# Mutating a nanobody against a Legionella SnoaL-like domain protein

The target is a SnoaL-like domain protein from Legionella.

Target sequence: MSNISKIAENLQTIKQHFDYEASHDIDKIITTYTDDVIWEAPARHFKVSGKKQVAAHYRALFATLKDVSAELFTQFATEDYVFDDRLMQFTIITSENIWSAQMGDTIKQRLVHLFEMRDGKISKETAYELWEIVKK

Starting nanobody, numbered sequentially along the chain: DVQLQASGGGSVQAGGSLRLSCVASQNLTQFEFMGWYRQVPGSQRERVALIAGGNTKYAGSVEGRFTISRDNAKNSIYLQMNNLKPEDSAVYYCRAAFDESYWGQGTQVTVSS

Backbone model:
Amino acid sequence: MSNISKIAENLQTIKQHFDYEASHDIDKIITTYTDDVIWEAPARHFKVSGKKQVAAHYRALFATLKDVSAELFTQFATEDYVFDDRLMQFTIITSENIWSAQMGDTIKQRLVHLFEMRDGKISKETAYELWEIVKK
Amino acid sequence: DVQLQASGGGSVQAGGSLRLSCVASQNLTQFEFMGWYRQVPGSQRERVALIAGGNTKYAGSVEGRFTISRDNAKNSIYLQMNNLKPEDSAVYYCRAAFDESYWGQGTQVTVSS
Repeated sequence: MSNISKIAENLQTIKQHFDYEASHDIDKIITTYTDDVIWEAPARHFKVSGKKQVAAHYRALFATLKDVSAELFTQFATEDYVFDDRLMQFTIITSENIWSAQMGDTIKQRLVHLFEMRDGKISKETAYELWEIVKK
Repeated sequence: DVQLQASGGGSVQAGGSLRLSCVASQNLTQFEFMGWYRQVPGSQRERVALIAGGNTKYAGSVEGRFTISRDNAKNSIYLQMNNLKPEDSAVYYCRAAFDESYWGQGTQVTVSS
């Protein structure tokens, strides 16, 4: 597979990944990962591995929020990585959440992903999160 | 399966300090929420301190006096309790949670005036 073909494949996987996230389709999200995937958010010392734990991560995440929108700033890929820098906005619907927000609060979250890619799938997803709470 | 073992309770005079410890049987990095709760007989368990998403949150009655912390290398969560008051007397429970909650056994804290 040529270098350009690998980059195109990686970008396609990441496009599918975000499309599946937008639909909250956990089963399809999981198909974009390797079996040994690592998912981490280093700023909050969070790290899980394997498809089962990553699926649990998405179940917990989707239970906490609604009304999600995203604005993409920068995305590029190499044979081994995809970089994605975007601004997310969503509404909190639980009293307990990782943003320490109240129910009904809006979160504006700048979210930088570094995806490590292997054989056209995500082998590691690292999320760098900076947010502010927009009181309603 | 996750096991949590809480320790460090005891008796202390008002104004004193105690440090509670909670050791997890698995890596703390798999949990989104880690916290300390307390309960007096006849009351509901109340949240005292929480680590969520890298941030900490405290009950108003303990803010400025209690500090929650974590040591991932030791799979441990701590509660440093300073300037203790008789109303802080309770059974303290540690919690670690992701999509499910896991609770430690209680450790008694008794503060005499």

Every structure and binding verdict here is a computed prediction, not an experimental measurement.

## Round 1: D99M

The starting nanobody is the first baseline. Its D99, in CDR3, only grazes target A56 and R59. The calculation is indifferent to methionine here, so the baseline stays. M99 lies against target A56, R59 and A60, but this extra helix contact brings no evident gain.

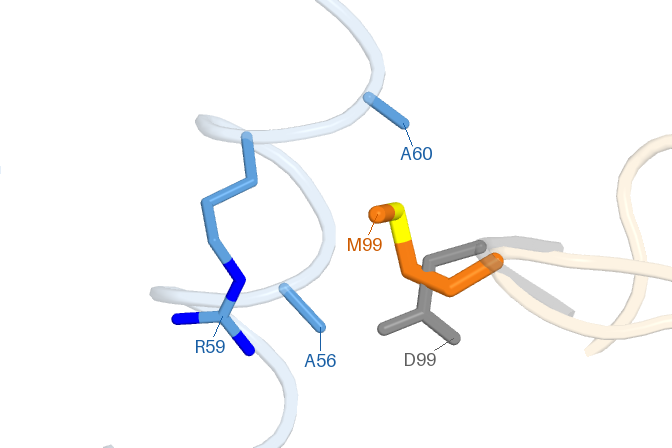
D99M beside target A56, R59 and A60, with the old side chain gray, the new one orange and target residues blue. Dashes in these pictures mark polar contacts in a single prediction; the text follows the consensus of the predictions, so the two can differ.

## Round 2: L50P

Nanobody L50, in CDR2, makes faint contact with target E96. Proline is neither favored nor disfavored, and is not kept. It has no lasting contact with the target, suggesting that the leucine contributes little in this pose.

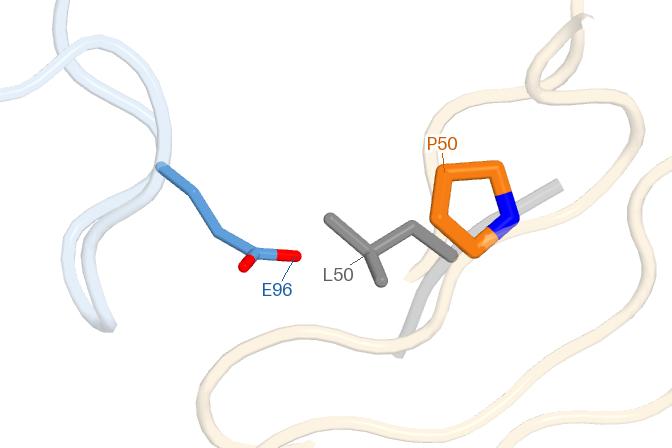
L50P near target E96.

## Round 3: F98V

In CDR3, nanobody F98 rests against target F46 and V48 on a strand and A56 and H57 on a helix. The calculation strongly favors valine, and F98V becomes the baseline.

V98 touches only target A56, but other nanobody residues engage: E32 hydrogen-bonds to target H57, and D99 settles against target A56 and R59. The bulky ring may have kept its neighbors from seating well.

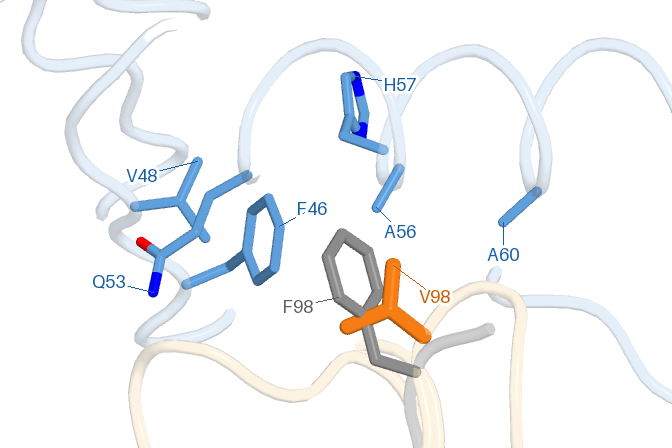
F98V among target F46, V48, A56 and H57.

## Round 4: D99Y

Nanobody D99 now contacts target A56, R59 and A60, forming a salt bridge with R59. Tyrosine is disfavored by the calculation and is dropped.

Y99 still meets target R59 and A60, but the salt bridge is gone, as is nanobody E32's hydrogen bond to target H57. Losing the charge pair probably matters more now than in round 1, when the aspartate was hardly engaged.

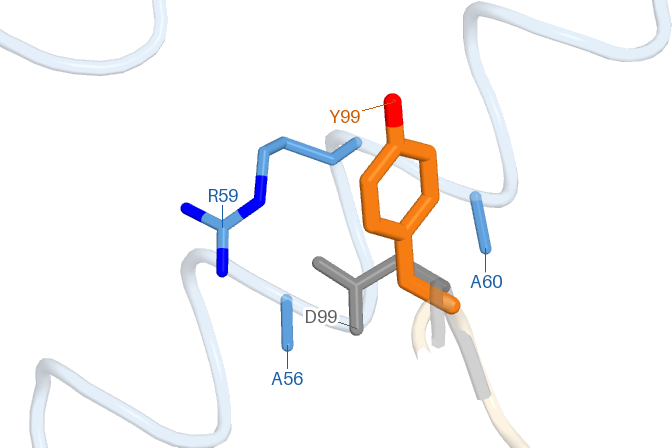
D99Y beside target A56, R59 and A60.

## Round 5: Q30R/G54E/R95Q/D99T

Nanobody Q30 (CDR1) brushes target F46, K47, V48 and Q53, and G54 (CDR2) brushes target R44. In CDR3, R95 and D99 form salt bridges with target E96 and R59, respectively.

This set is heavily disfavored, and the baseline holds. No reliable complex is predicted. Removing both charge pairs is a plausible cause, though no single mutation can be blamed.

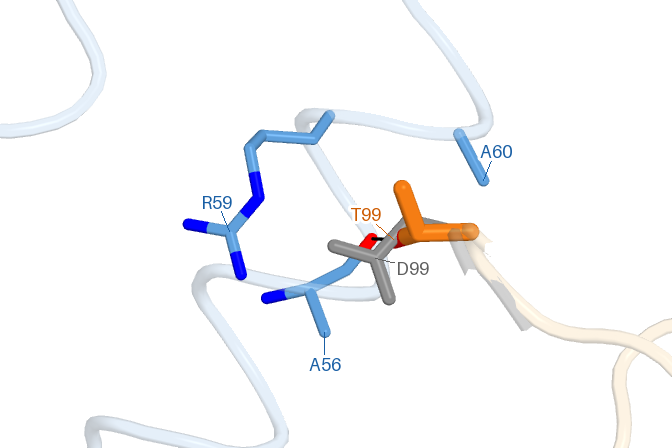
D99T with target A56, R59 and A60.

## Round 6: G54D

Nanobody G54 has only a glancing contact with target R44. With aspartate the prediction is essentially unchanged, so glycine stays.

D54 hydrogen-bonds to target H45, while nanobody R47, A52 and N55 gain contacts with target E96, I98 and W131, respectively. The contacts do not explain why these additions bring no benefit.

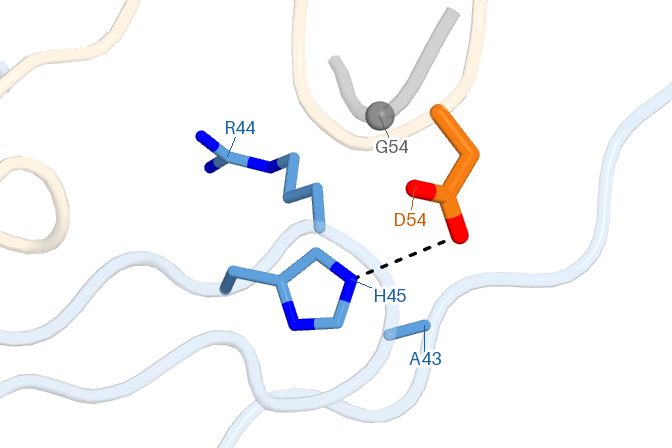
G54D near target A43, R44 and H45.

## Round 7: F33I/M34L/G54I/V98L

In CDR1, nanobody F33 covers target loop residues E96, N97 and I98, while M34 has no stable target contact. Nanobody G54 skims target R44, and V98 touches target A56. The calculation favors the combination, and all four mutations enter the baseline.

I33 retains target E96 and N97, and L34 stays off the interface. I54 leans on target R44 and W131, while L98 reaches target F46, A56, H57 and A60. Nanobody N55 gains a hydrogen bond to target S100, and nanobody R47 meets target E96. In exchange, nanobody E32 loses its bond to target H57, and nanobody R70 lets go of target R44 and H45. Better nonpolar filling at 54 and 98 may outweigh these losses, but the credit belongs to the group.

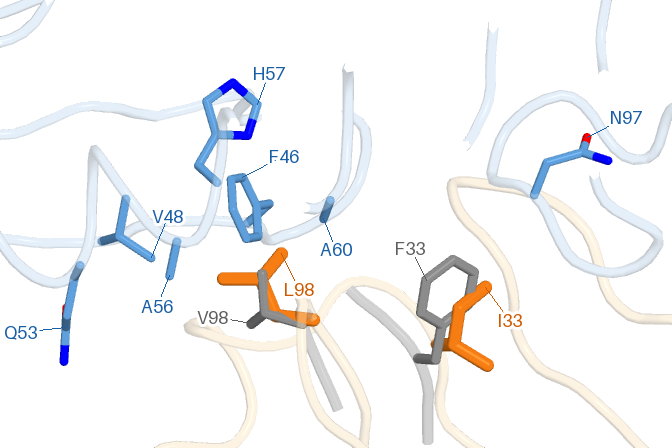
V98L and F33I with target F46, A56, H57, A60 and N97.

## Round 8: T29D/E32L/I54F/L98N

Nanobody T29, in CDR1, touches target H45 and shares a backbone hydrogen bond with target K47. Nearby, E32 forms a salt bridge with target R44 and lies against target F46 and I98. Nanobody I54 contacts target R44 and W131, and L98 spans target F46, A56, H57 and A60. The calculation disfavors these changes, and none is kept.

D29 preserves the backbone bond, L32 gives up the salt bridge, and F54 spreads over target A43, R44, I98, W99, E129 and W131. N98, however, only grazes target A60. A polar residue in that largely nonpolar site may cost more than F54 adds.

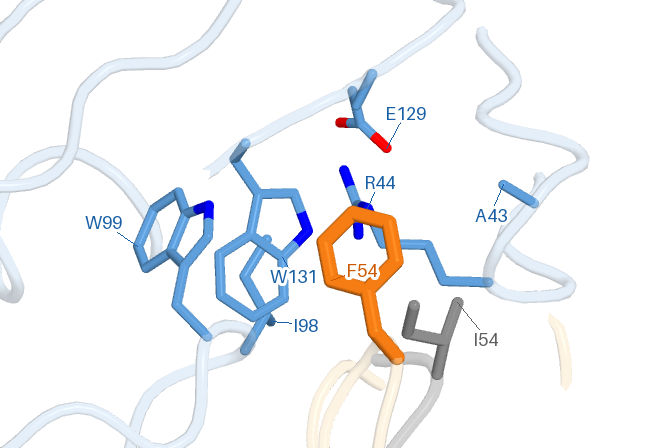
I54F among target A43, R44, I98, W99, E129 and W131.

## Round 9: T29M/F31Y/L50Y/I54V

Nanobody T29 holds target H45 and the K47 backbone, and F31, also in CDR1, brushes target F46. Nanobody L50 now rests on target E96, and I54 on target R44 and W131. The result is about level with the baseline, which remains.

M29 keeps the backbone bond, which needs no particular side chain. Y31 and Y50 make only light contacts, and V54 retains target R44 but not W131. These positions seem tolerant, although opposing effects could cancel.

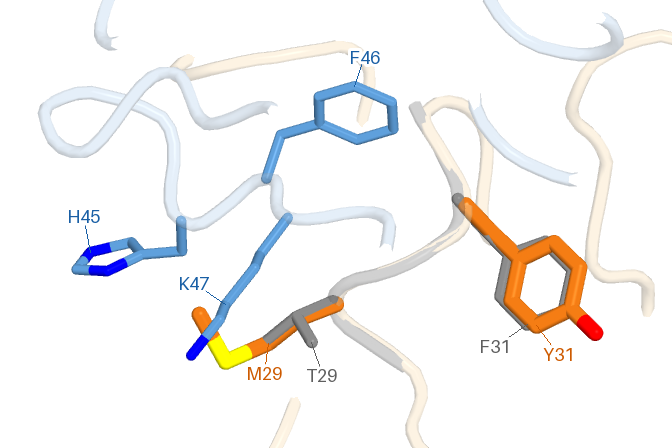
T29M and F31Y beside target H45, F46 and K47.

## Round 10: E32W/G53Q/I54G/D99H

Nanobody E32 and D99 pair with target R44 and R59, respectively. In CDR2, G53 skims target R44 and I98, and I54 lies against target R44 and W131. The variant is sharply disfavored and discarded.

W32 reaches target F46, A60, L61, T64 and I98, and Q53 hydrogen-bonds to target R44. Yet both salt bridges vanish, G54 loses hold of the target, and nanobody I33 leaves target E96 and N97. The bulkier residues may be displacing the loops, but no mutation is tested alone.

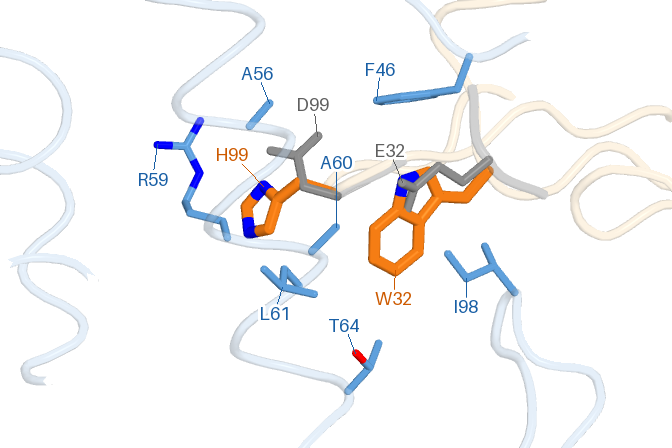
E32W and D99H with target F46, R59, A60, L61, T64 and I98.

## Round 11: E32I

Nanobody E32 combines its salt bridge to target R44 with contacts to target F46 and I98. The calculation shows no real preference between glutamate and isoleucine, so the baseline stands. I32 keeps the F46 and I98 contacts without the charge pair, suggesting that the bridge is dispensable.

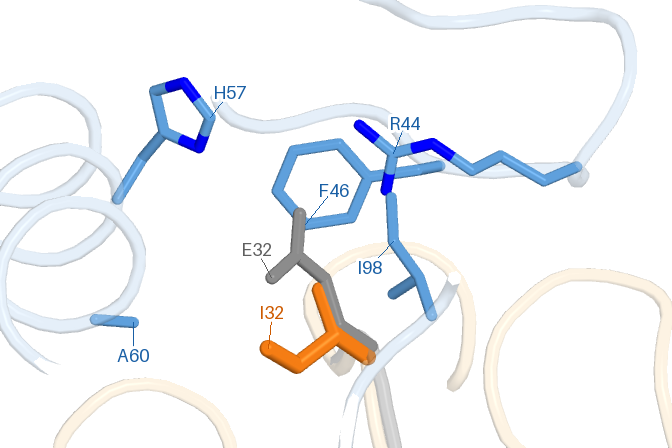
E32I near target R44, F46 and I98.

## Round 12: L98F

Nanobody L98 sits among target F46, A56, H57 and A60. Restoring the original phenylalanine is strongly disfavored by the calculation, and leucine stays.

F98 gains target V48 but loses A60. Nanobody D99 also slips off target A60, and nanobody I33 and R47 lose their close fit against target E96. Together with round 3, this suggests that the ring is too bulky here and disturbs contacts well beyond its own.

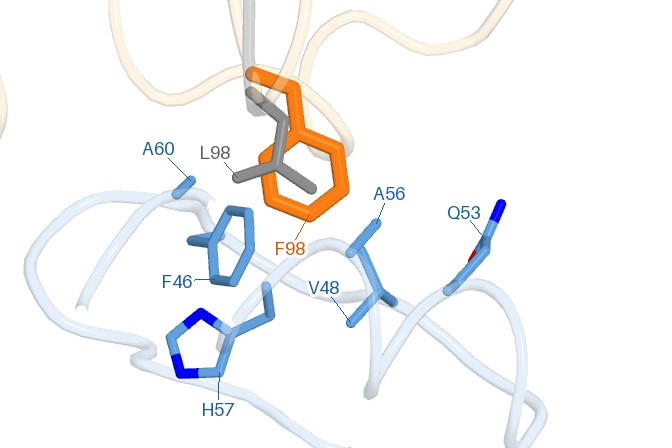
L98F among target F46, V48, A56, H57 and A60.

## Round 13: F31H/I54F/N55G/L98K

Nanobody F31 brushes target F46, I54 meets target R44 and W131, and N55, in CDR2, hydrogen-bonds to target S100. Nanobody L98 fills the space between target F46 and the helix.

The calculation disfavors this set by a wide margin, leaving the baseline in place. No trustworthy pose emerges. Burying lysine's charge at 98 could be costly, though the other mutations may contribute.

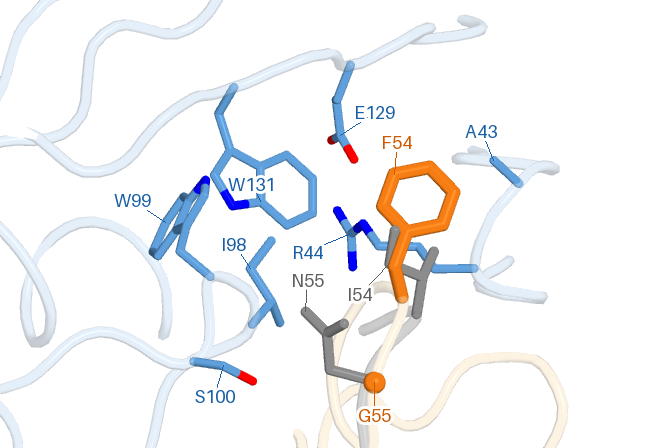
I54F and N55G, laid onto the earlier design's pose, near target R44, I98, S100 and W131.

## Round 14: Q30F/G53Y/L98F/D99Q

Nanobody Q30 lightly touches the target around K47, and G53 does so at target R44 and I98. Nanobody L98 and D99 lie along the target helix, with D99 paired to target R59.

These mutations are strongly disfavored and are set aside. The binding mode is too uncertain to read contacts from. L98F alone carries a large penalty in round 12, so it may account for much of this one.

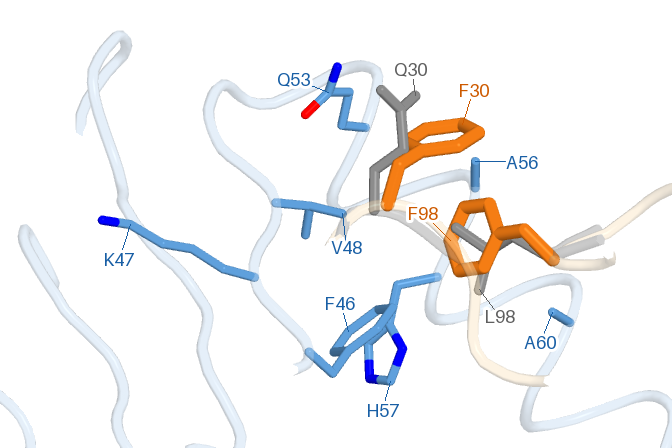
L98F and Q30F with target F46, K47, V48, A56 and H57.

## Round 15: E32R

Nanobody E32 pairs with target R44 and rests on target F46 and I98. Reversing its charge leaves the prediction about even, and glutamate is retained.

R32 brings a positive charge close to target R44, yet keeps the F46 and I98 contacts. As with isoleucine, the hydrocarbon part of the side chain seems to matter more than its charge.

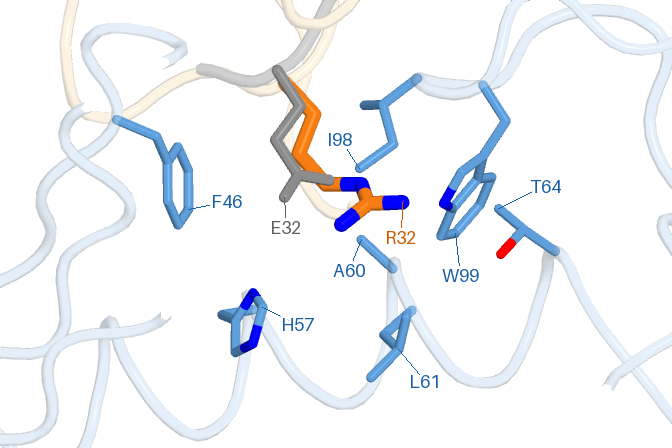
E32R near target F46, H57, A60 and I98.

## Round 16: T29K/F31R/I54P/D99N

In CDR1, nanobody T29 bonds to the target K47 backbone and F31 grazes target F46. Nanobody I54 contacts target R44 and W131, and D99 pairs with target R59.

The calculation heavily disfavors the variant, which is not adopted. It yields no dependable complex. Added positive charge near target K47, a proline constraining CDR2 and the loss of D99's charge are all possible causes.

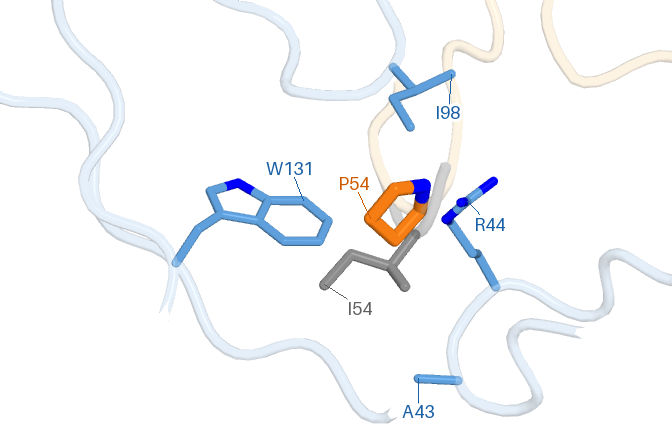
I54P near target A43, R44, I98 and W131.

## The best design

The round 7 baseline is the best overall. It differs from the start by F33I/M34L/G54I/F98L, is strongly favored over it, and has a confidently predicted interface.

Final nanobody: DVQLQASGGGSVQAGGSLRLSCVASQNLTQFEILGWYRQVPGSQRERVALIAGINTKYAGSVEGRFTISRDNAKNSIYLQMNNLKPEDSAVYYCRAALDESYWGQGTQVTVSS

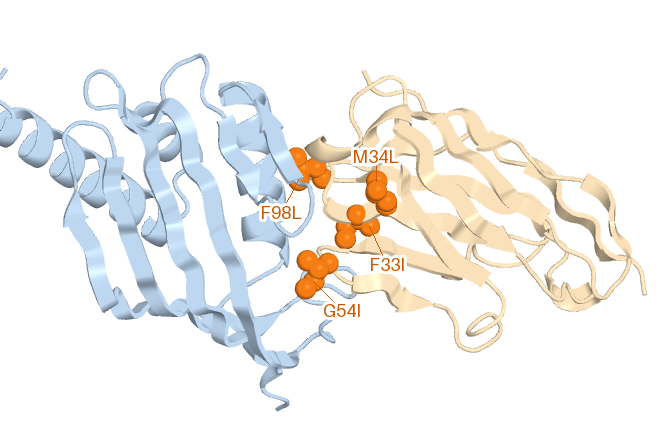
The final complex, with the target pale blue, the nanobody pale orange and side chains that differ from the start as orange spheres.

## What this target wants

The predictions favor a modest aliphatic side chain at nanobody position 98, facing target F46, A56, H57 and A60. Valine and leucine both do far better than phenylalanine, while asparagine and lysine appear only in disfavored combinations. Next door, they favor keeping aspartate at 99 to pair with target R59.

In the best model, target E96 is held by salt bridges from nanobody R47 and R95 and a hydrogen bond from Y37, with I33 and L50 alongside. Nanobody I54 covers target R44 and W131, N55 bonds to target S100, and T29 pairs with the target K47 backbone. These are reasonable features to preserve, though their individual worth is not established. Nanobody position 32 accepts glutamate, isoleucine or arginine, all lying against target F46 and I98.

The calculation chiefly argues against phenylalanine at 98, tyrosine in place of the paired D99, and assuming that a larger side chain with more contacts makes a better design.